# A nanobody against the helical face of dihydroneopterin aldolase

The starting design was a nanobody that lay against helices of its target, 7,8-dihydroneopterin aldolase from Moraxellaceae, using all three CDR loops and part of its framework. Every structure here was predicted, and every verdict on binding was computed from those structures rather than measured.

Target: MDKVLIEGLRVNAVIGVFDWERQIEQPILIDIVMLVDTRAAAVSDDLNDAVNYALASEQITELTQSLQPQLLETLADRLAEMLLNNYPTVESVQVRVKKPLAVKSAQAVGIEIIRERHALLARSGK

Starting nanobody: QVQLQESGGGLVQAGSSLRLACAATGSISSIKISGWYRQAPGKQRGMVAIIWQEGNTFYADSVKGRFTISRDNAKNTVYLQMNSLKPEDTATYYCHARVREPGAGPGDYSNYWGQGTQVTVSS

Predicted structure:
């Protein structure tokens, strides 16, 4: 299945469990892979048939800044949910979120998750 | 500049419904995101629901399936329909708008808040 990519999206937002982290914005690096069939967009050359990655990047930025989550796990999970909800043709989304400043001796620390549409339906159907 | 005015709060019994309204004036074409936040005594202000300029929505888990955010572009008003209200929904509810100012990059938004409207849900 084809992939729509957002790589190296930099978002400054509040994240973390410590009191000092709640008072500042930190850079967060976000990488997205959306599994989707791109053939309709390729035929029509119409943005309405494509995943609008510019819009998706704005939505990712806004949700990240609105949530002010404590954990990267929470942020990644909510971003995946939002993308599956907002882009119905996407079957699966991979979300990688990293904190480049959290561990001085590392380039970054972070998590990477995968969420699939059918798993989202099972979660809401409980 | 954007000005926001909430209305529609009140005291209701558990299980009831309320509809909050947030009227926006000023540079309203620059609004990229609108939303509702709430703050209960002793808690941090938290996101309840947001609506992007494009019409997509996102909800906090605690209100999903019960609350609906919507926008009437003719009236420049964002609504929060709150059904099946619980005592845990008791809070001051704030309307919020995020505006991308000219020359701002991604992630550089101005934030505007309403003054808040009280919602109290009794058991």
């Amino acid at each position: 299945m084809d992939k729509v990519l957002i790589e190296g999206l930099r978002v400054n937002a509040v994240i973390g469990v410590f009191d000092w982290e709640r008072q500042i914005e930190q850079p967060i690096l976000i990488d997205i892979v959306m599994l989707v069939d791109t053939r309709a967009a390729a035929v029509s050359d119409d943005l309405n048939d494509a995943v609008n990655y510019a819009l998706a990047s704005e939505q990712i930025t806004e949700l990240t800044q609105s949530l002010q989550p404590q954990l990267l796990e929470t942020l990644a999970d909510r971003l995946a949910e939002m993308l599956l909800n907002n882009y119905p043709t996407v079957e699966s989304v991979q979300v990688r979120v990293k904190k480049p400043l959290a561990v001085k001796s590392a380039q970054a620390v972070g998590i990477e998750i995968i969420r699939e549409r059918h798993a989202l339906l099972a979660r809401s159907g409980k | 500049q954007v000005q926001l005015q909430e209305s529609g709060g009140g005291l209701v019994q558990a299980g009831s419904s309320l509809r909050l309204a947030c009227a926006a004036t000023g540079s309203i074409s620059s609004i990229k995101i609108s939303g509702w936040y709430r703050q209960a005594p002793g808690k941090q202000r938290g996101m309840v629901a947001i609506i992007w300029q494009e019409g997509n929505t996102f909800y906090a888990d605690s209100v999903k399936g019960r609350f609906t955010i919507s926008r009437d572009n003719a009236k420049n008003t964002v609504y929060l329909q709150m059904n099946s209200l619980k005592p845990e929904d008791t809070a001051t509810y704030y309307c919020h708008a995020r505006v991308r100012e000219p020359g701002a990059g991604p992630g550089d938004y101005s934030n505007y808040w309403g003054q808040g409207t009280q919602v109290t849900v009794s058991s």

Numbering runs sequentially along each chain and follows no antibody scheme. In CDR2, Trp52 rested on target Gln59, and Phe58 on target Leu63, Arg78, Glu81 and Met82. CDR1's Ile33 touched target Glu62, while CDR3's Arg98 and Arg100 formed salt bridges with target Glu62 and Glu58, respectively. Each step mutated the best design so far, called the template.

## The CDR2 ring and the CDR3 contacts

Step 1 changed phenylalanine 58 to glycine, a variant predicted to bind far more weakly than the template. The ring had covered target Leu63 and Met82 and leaned on Arg78 and Glu81 beside them. Without it, the model could not place the nanobody reliably, suggesting that this packing anchored the complex.

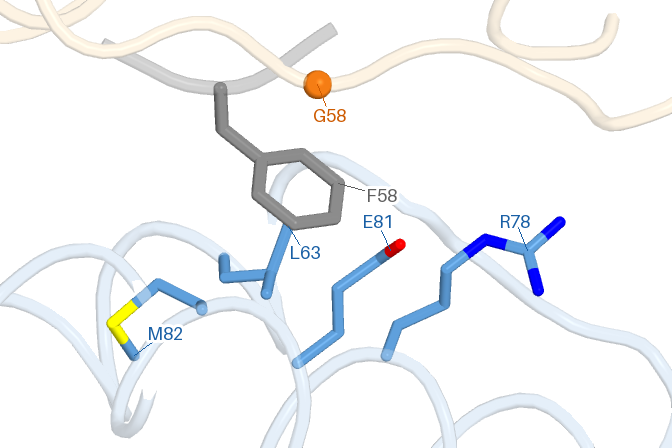
Phenylalanine 58 to glycine near target Leu63, Arg78, Glu81 and Met82, with the old side chain gray, the new one orange and target residues blue. Here and below, any dashes link polar atoms that lie close in one sampled model; the text follows the consensus of the predictions, so the two can differ.

In step 2, arginine 98 to phenylalanine was predicted to give much weaker binding. Arginine had paired with target Glu62 and hydrogen-bonded to target Gln65. A phenyl ring can do neither, which may explain why no dependable pose emerged.

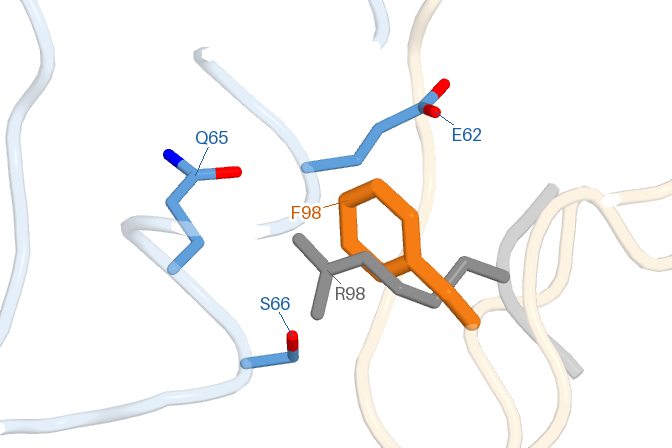
Arginine 98 to phenylalanine near target Glu62, Gln65 and Ser66.

Step 3 combined isoleucine 33 to valine, glutamine 53 to glutamate and tyrosine 109 to phenylalanine. Predicted affinity increased, and this became the template. Val33 still touched target Glu62, position 53 made no lasting contact before or after, and Phe109 gave up tyrosine's packing and hydrogen bond with target Glu62. Meanwhile, binder Lys32 replaced Arg100 as the partner of target Glu58, and binder Tyr37 and Ile50 settled against target Ser66 and Leu63. That rearrangement may have supplied the gain, but no single mutation could be credited.

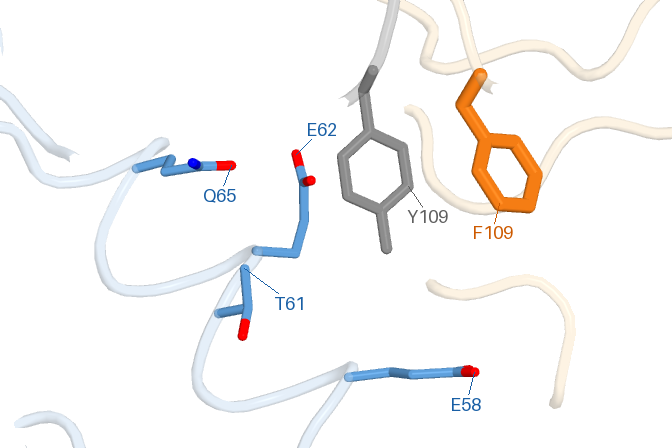
Tyrosine 109 to phenylalanine near target Glu58, Thr61, Glu62 and Gln65.

Step 4 changed isoleucine 50 to glutamate, histidine 96 to tyrosine and arginine 98 to tyrosine. The computed effect on binding was severely detrimental, and the pose became uncertain. His96 had made no stable target contact, so plausible causes were a charge where Ile50 had met target Leu63 and the loss of Arg98's salt bridge.

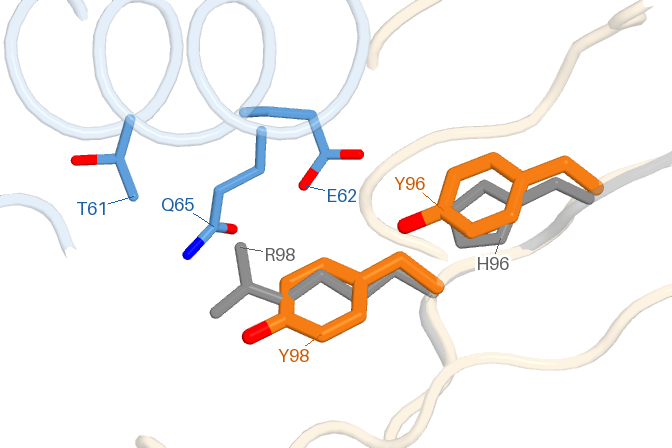
Arginine 98 and histidine 96 to tyrosine, overlaid on the template's pose near target Thr61, Glu62 and Gln65.

## CDR1 and the target's glutamates

The step 5 variant, lysine 32 to arginine, was expected to bind more strongly and became the template. Lysine had reached only target Glu58, whereas arginine bridged both Glu58 and Glu62, one helical turn apart. Its broad guanidinium group seemed well suited to sharing a charge between two carboxylates. Binder Met47 also gained contact with target Leu67.

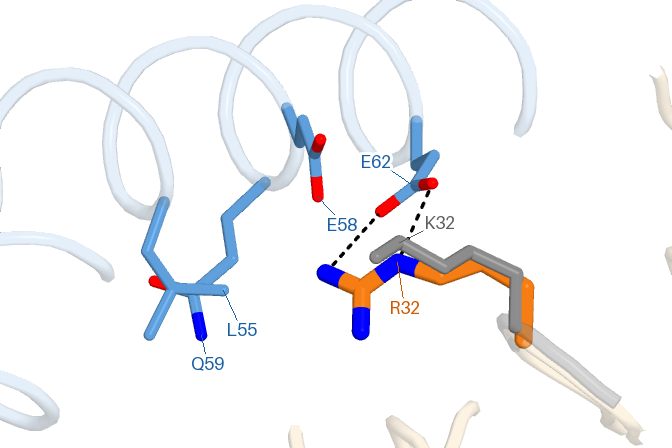
Lysine 32 to arginine near target Glu58 and Glu62.

In step 6, arginine 32 to threonine led to a prediction of far weaker binding. The short, neutral side chain lost both salt bridges, and binder Met47, Ile50 and Trp52 each lost some packing. Arg32 thus appeared to help seat the wider interface.

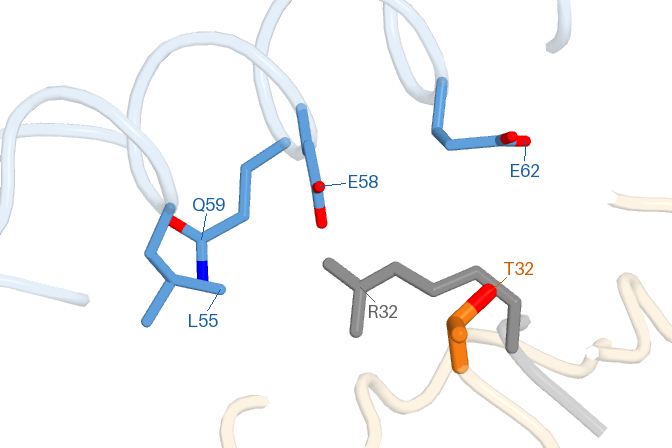
Arginine 32 to threonine near target Glu58 and Glu62.

With arginine 32 to lysine, glutamate 54 to asparagine and asparagine 56 to aspartate in step 7, modelled affinity decreased. Lys32 bridged only target Glu58. Asn54 merely grazed target Leu55 and Gln59, where glutamate had packed and hydrogen-bonded, while Asp56 kept asparagine's contacts. Binder Trp52 also traded its hydrogen bond to target Glu62 for packing, so several losses could have contributed.

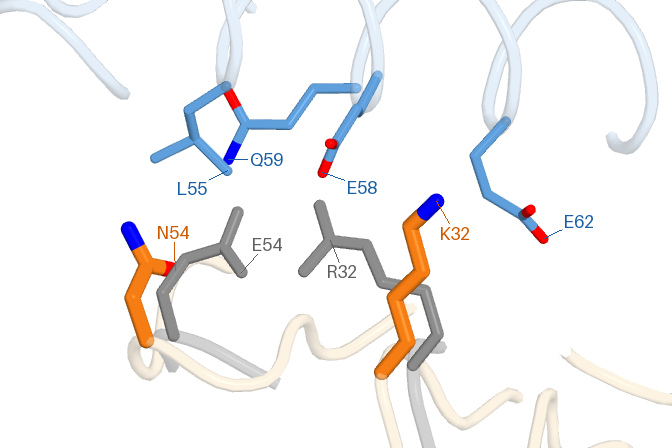
Arginine 32 to lysine and glutamate 54 to asparagine near target Leu55, Glu58, Gln59 and Glu62.

## CDR2 and its neighbors

Step 8 tested asparagine 56 to aspartate alone, and the computed effect on binding was strongly unfavorable. Contacts with target Gln59 and Asn86 survived, but binder Arg32 let go of target Glu62, and Met47 of target Leu67. Extra negative charge near an acidic surface may have shifted the nanobody. The contacts did not explain why step 7, which included this mutation, suffered less.

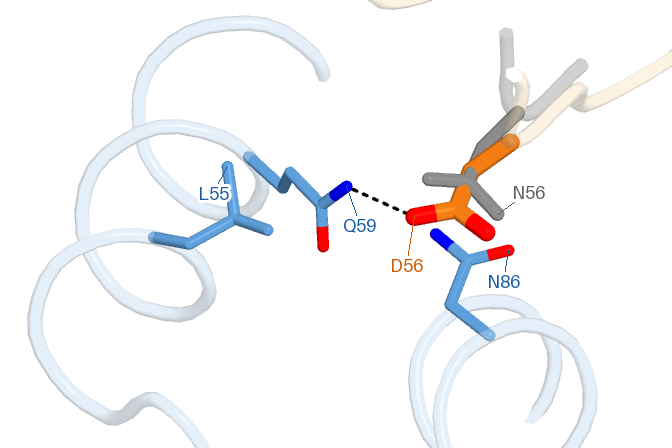
Asparagine 56 to aspartate near target Leu55, Gln59 and Asn86.

Step 9 changed valine 33 to arginine, glutamate 54 to threonine and phenylalanine 58 to tyrosine, a variant predicted to bind much more weakly. Arg33 gained a salt bridge to target Glu62 as Arg32 lost its own, perhaps through competition. Tyr58 hydrogen-bonded to target Glu81, but Thr54 scarcely reached target Leu55 and Gln59. The new polar contacts apparently did not repay the losses.

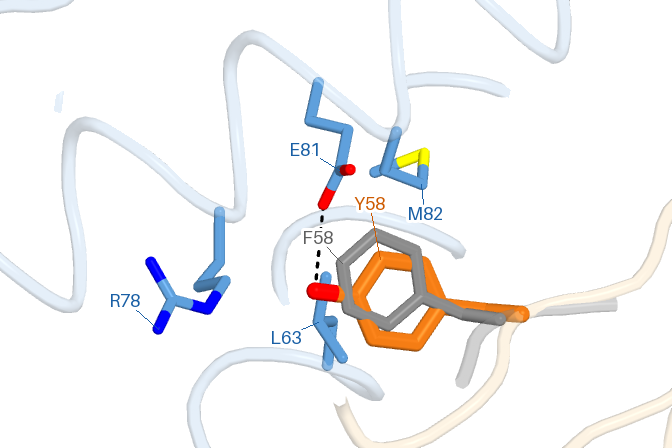
Phenylalanine 58 to tyrosine near target Leu63, Arg78, Glu81 and Met82.

Step 10 brought arginine 32 to lysine, asparagine 56 to aspartate and arginine 98 to lysine, with the expected effect of far weaker binding. Neither lysine kept its predecessor's salt bridge to target Glu62, although Asp56 held its contacts. Aspartate alone had already been costly, so the lysines' share remained unclear.

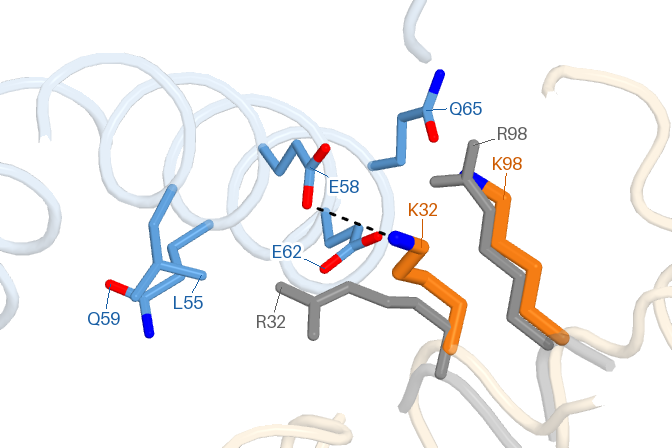
Arginines 32 and 98 to lysine near target Glu58, Glu62 and Gln65.

With tryptophan 52 to tyrosine in step 11, predicted affinity fell sharply. The indole had spanned target Gln59, Leu63 and Met82 while hydrogen-bonding to target Glu62. Tyrosine yielded no trustworthy pose, perhaps because its smaller ring could not do both jobs.

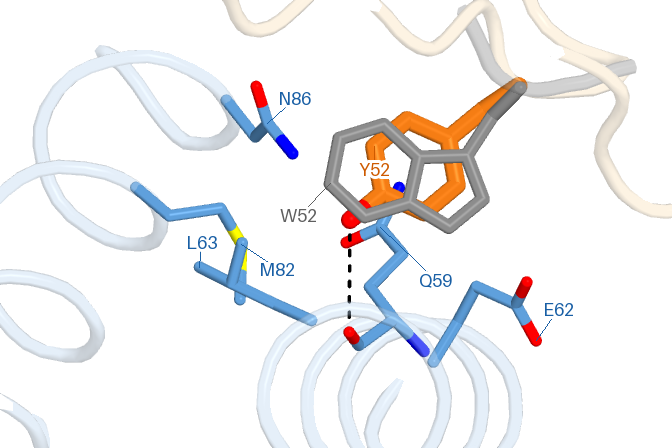
Tryptophan 52 to tyrosine near target Gln59, Glu62, Leu63 and Met82.

Step 12 combined arginine 32 to lysine, glutamate 54 to asparagine and asparagine 56 to glycine. The modelled effect on binding was very damaging. Position 32 lost target Glu62, and positions 54 and 56 lost their hydrogen bonds to target Gln59. A new backbone hydrogen bond from binder Thr57 to target Asn86 seemed insufficient compensation.

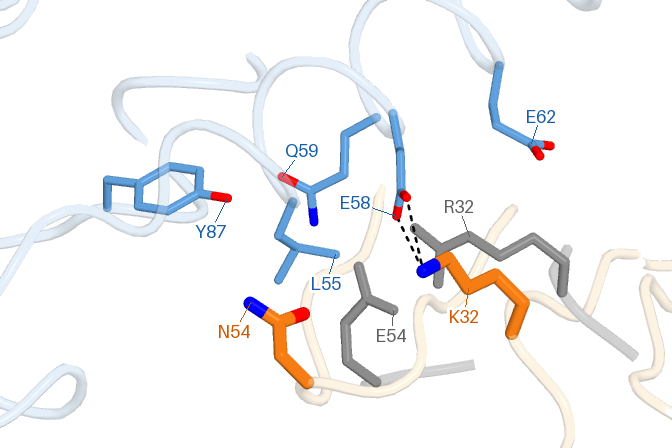
Arginine 32 to lysine and glutamate 54 to asparagine near target Leu55, Glu58, Gln59 and Glu62.

The step 13 variant carried tryptophan 52 to histidine, glutamate 54 to histidine and asparagine 56 to serine, and was expected to bind far more weakly. All three original residues had engaged target Gln59. Disturbing that cluster while removing the indole plausibly explained the lack of a convincing complex.

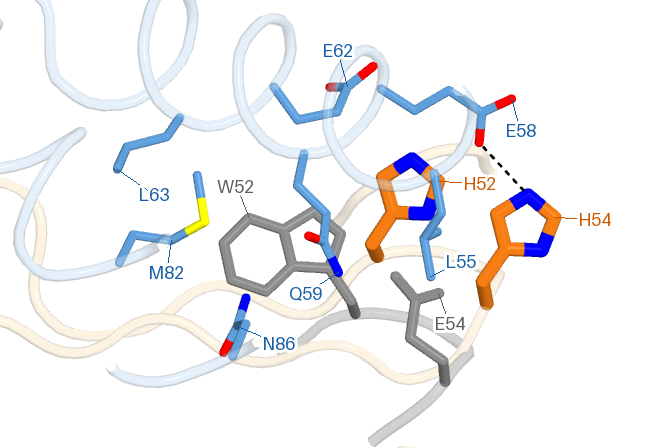
Tryptophan 52 and glutamate 54 to histidine near target Leu55, Gln59, Glu62 and Leu63.

## Along the central target helix

In step 14, arginine 32 to serine, isoleucine 50 to proline and phenylalanine 58 to aspartate were together predicted to give much weaker binding. No reliable pose remained. Serine removed the charge that bridged the target glutamates, proline may have distorted the strand facing target Ser66, and aspartate offered a charge to a partly hydrophobic patch.

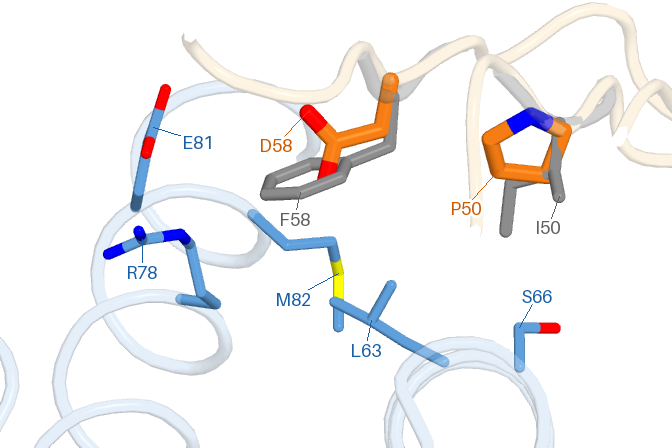
Phenylalanine 58 to aspartate and isoleucine 50 to proline, overlaid on the template's pose near target Leu63, Ser66, Glu81 and Met82.

Step 15 changed isoleucine 31 to leucine, valine 33 to leucine and arginine 98 to lysine. Predicted affinity rose, and all three were kept. Position 31 still made no lasting contact, Leu33 rested on target Glu62 as valine had, and Lys98 preserved the salt bridge to it, unlike in step 10. These similar contacts left the gain unexplained.

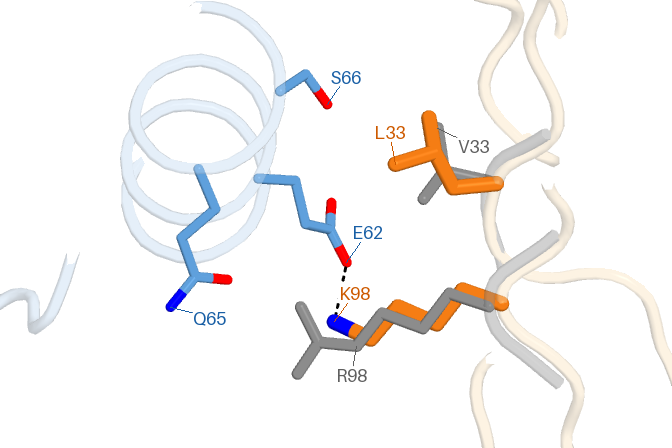
Arginine 98 to lysine and valine 33 to leucine near target Glu62, Gln65 and Ser66.

## The whole interface

Step 15 gave the best design, predicted to bind far better than the start. It carried the new residues Leu31, Arg32, Leu33, Glu53, Lys98 and Phe109.

Final nanobody: QVQLQESGGGLVQAGSSLRLACAATGSISSLRLSGWYRQAPGKQRGMVAIIWEEGNTFYADSVKGRFTISRDNAKNTVYLQMNSLKPEDTATYYCHAKVREPGAGPGDFSNYWGQGTQVTVSS

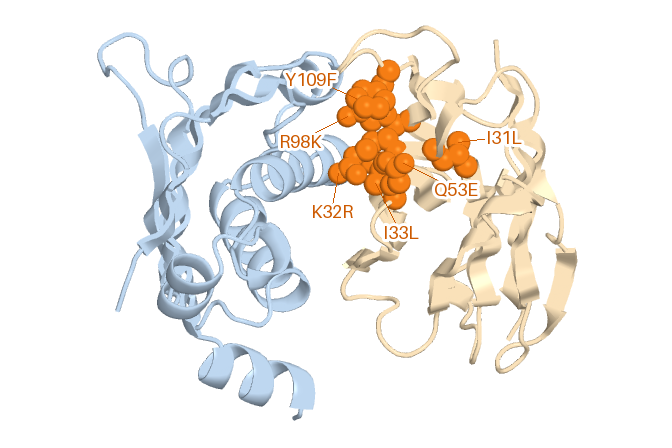
The final complex, with the target pale blue, the nanobody pale orange and side chains that differ from the start as orange spheres.

The predictions favored positive charge facing target Glu58 and Glu62: arginine at binder position 32 to reach both, and lysine or arginine at 98, with an aliphatic residue at 33. They favored binder Trp52 and Phe58 over target Leu63 and Met82, isoleucine at 50, glutamate at 54 against target Leu55, and neutral asparagine at 56 beside target Gln59. They argued against shrinking either aromatic anchor, shortening position 32, placing a ring at 98 or making 56 acidic.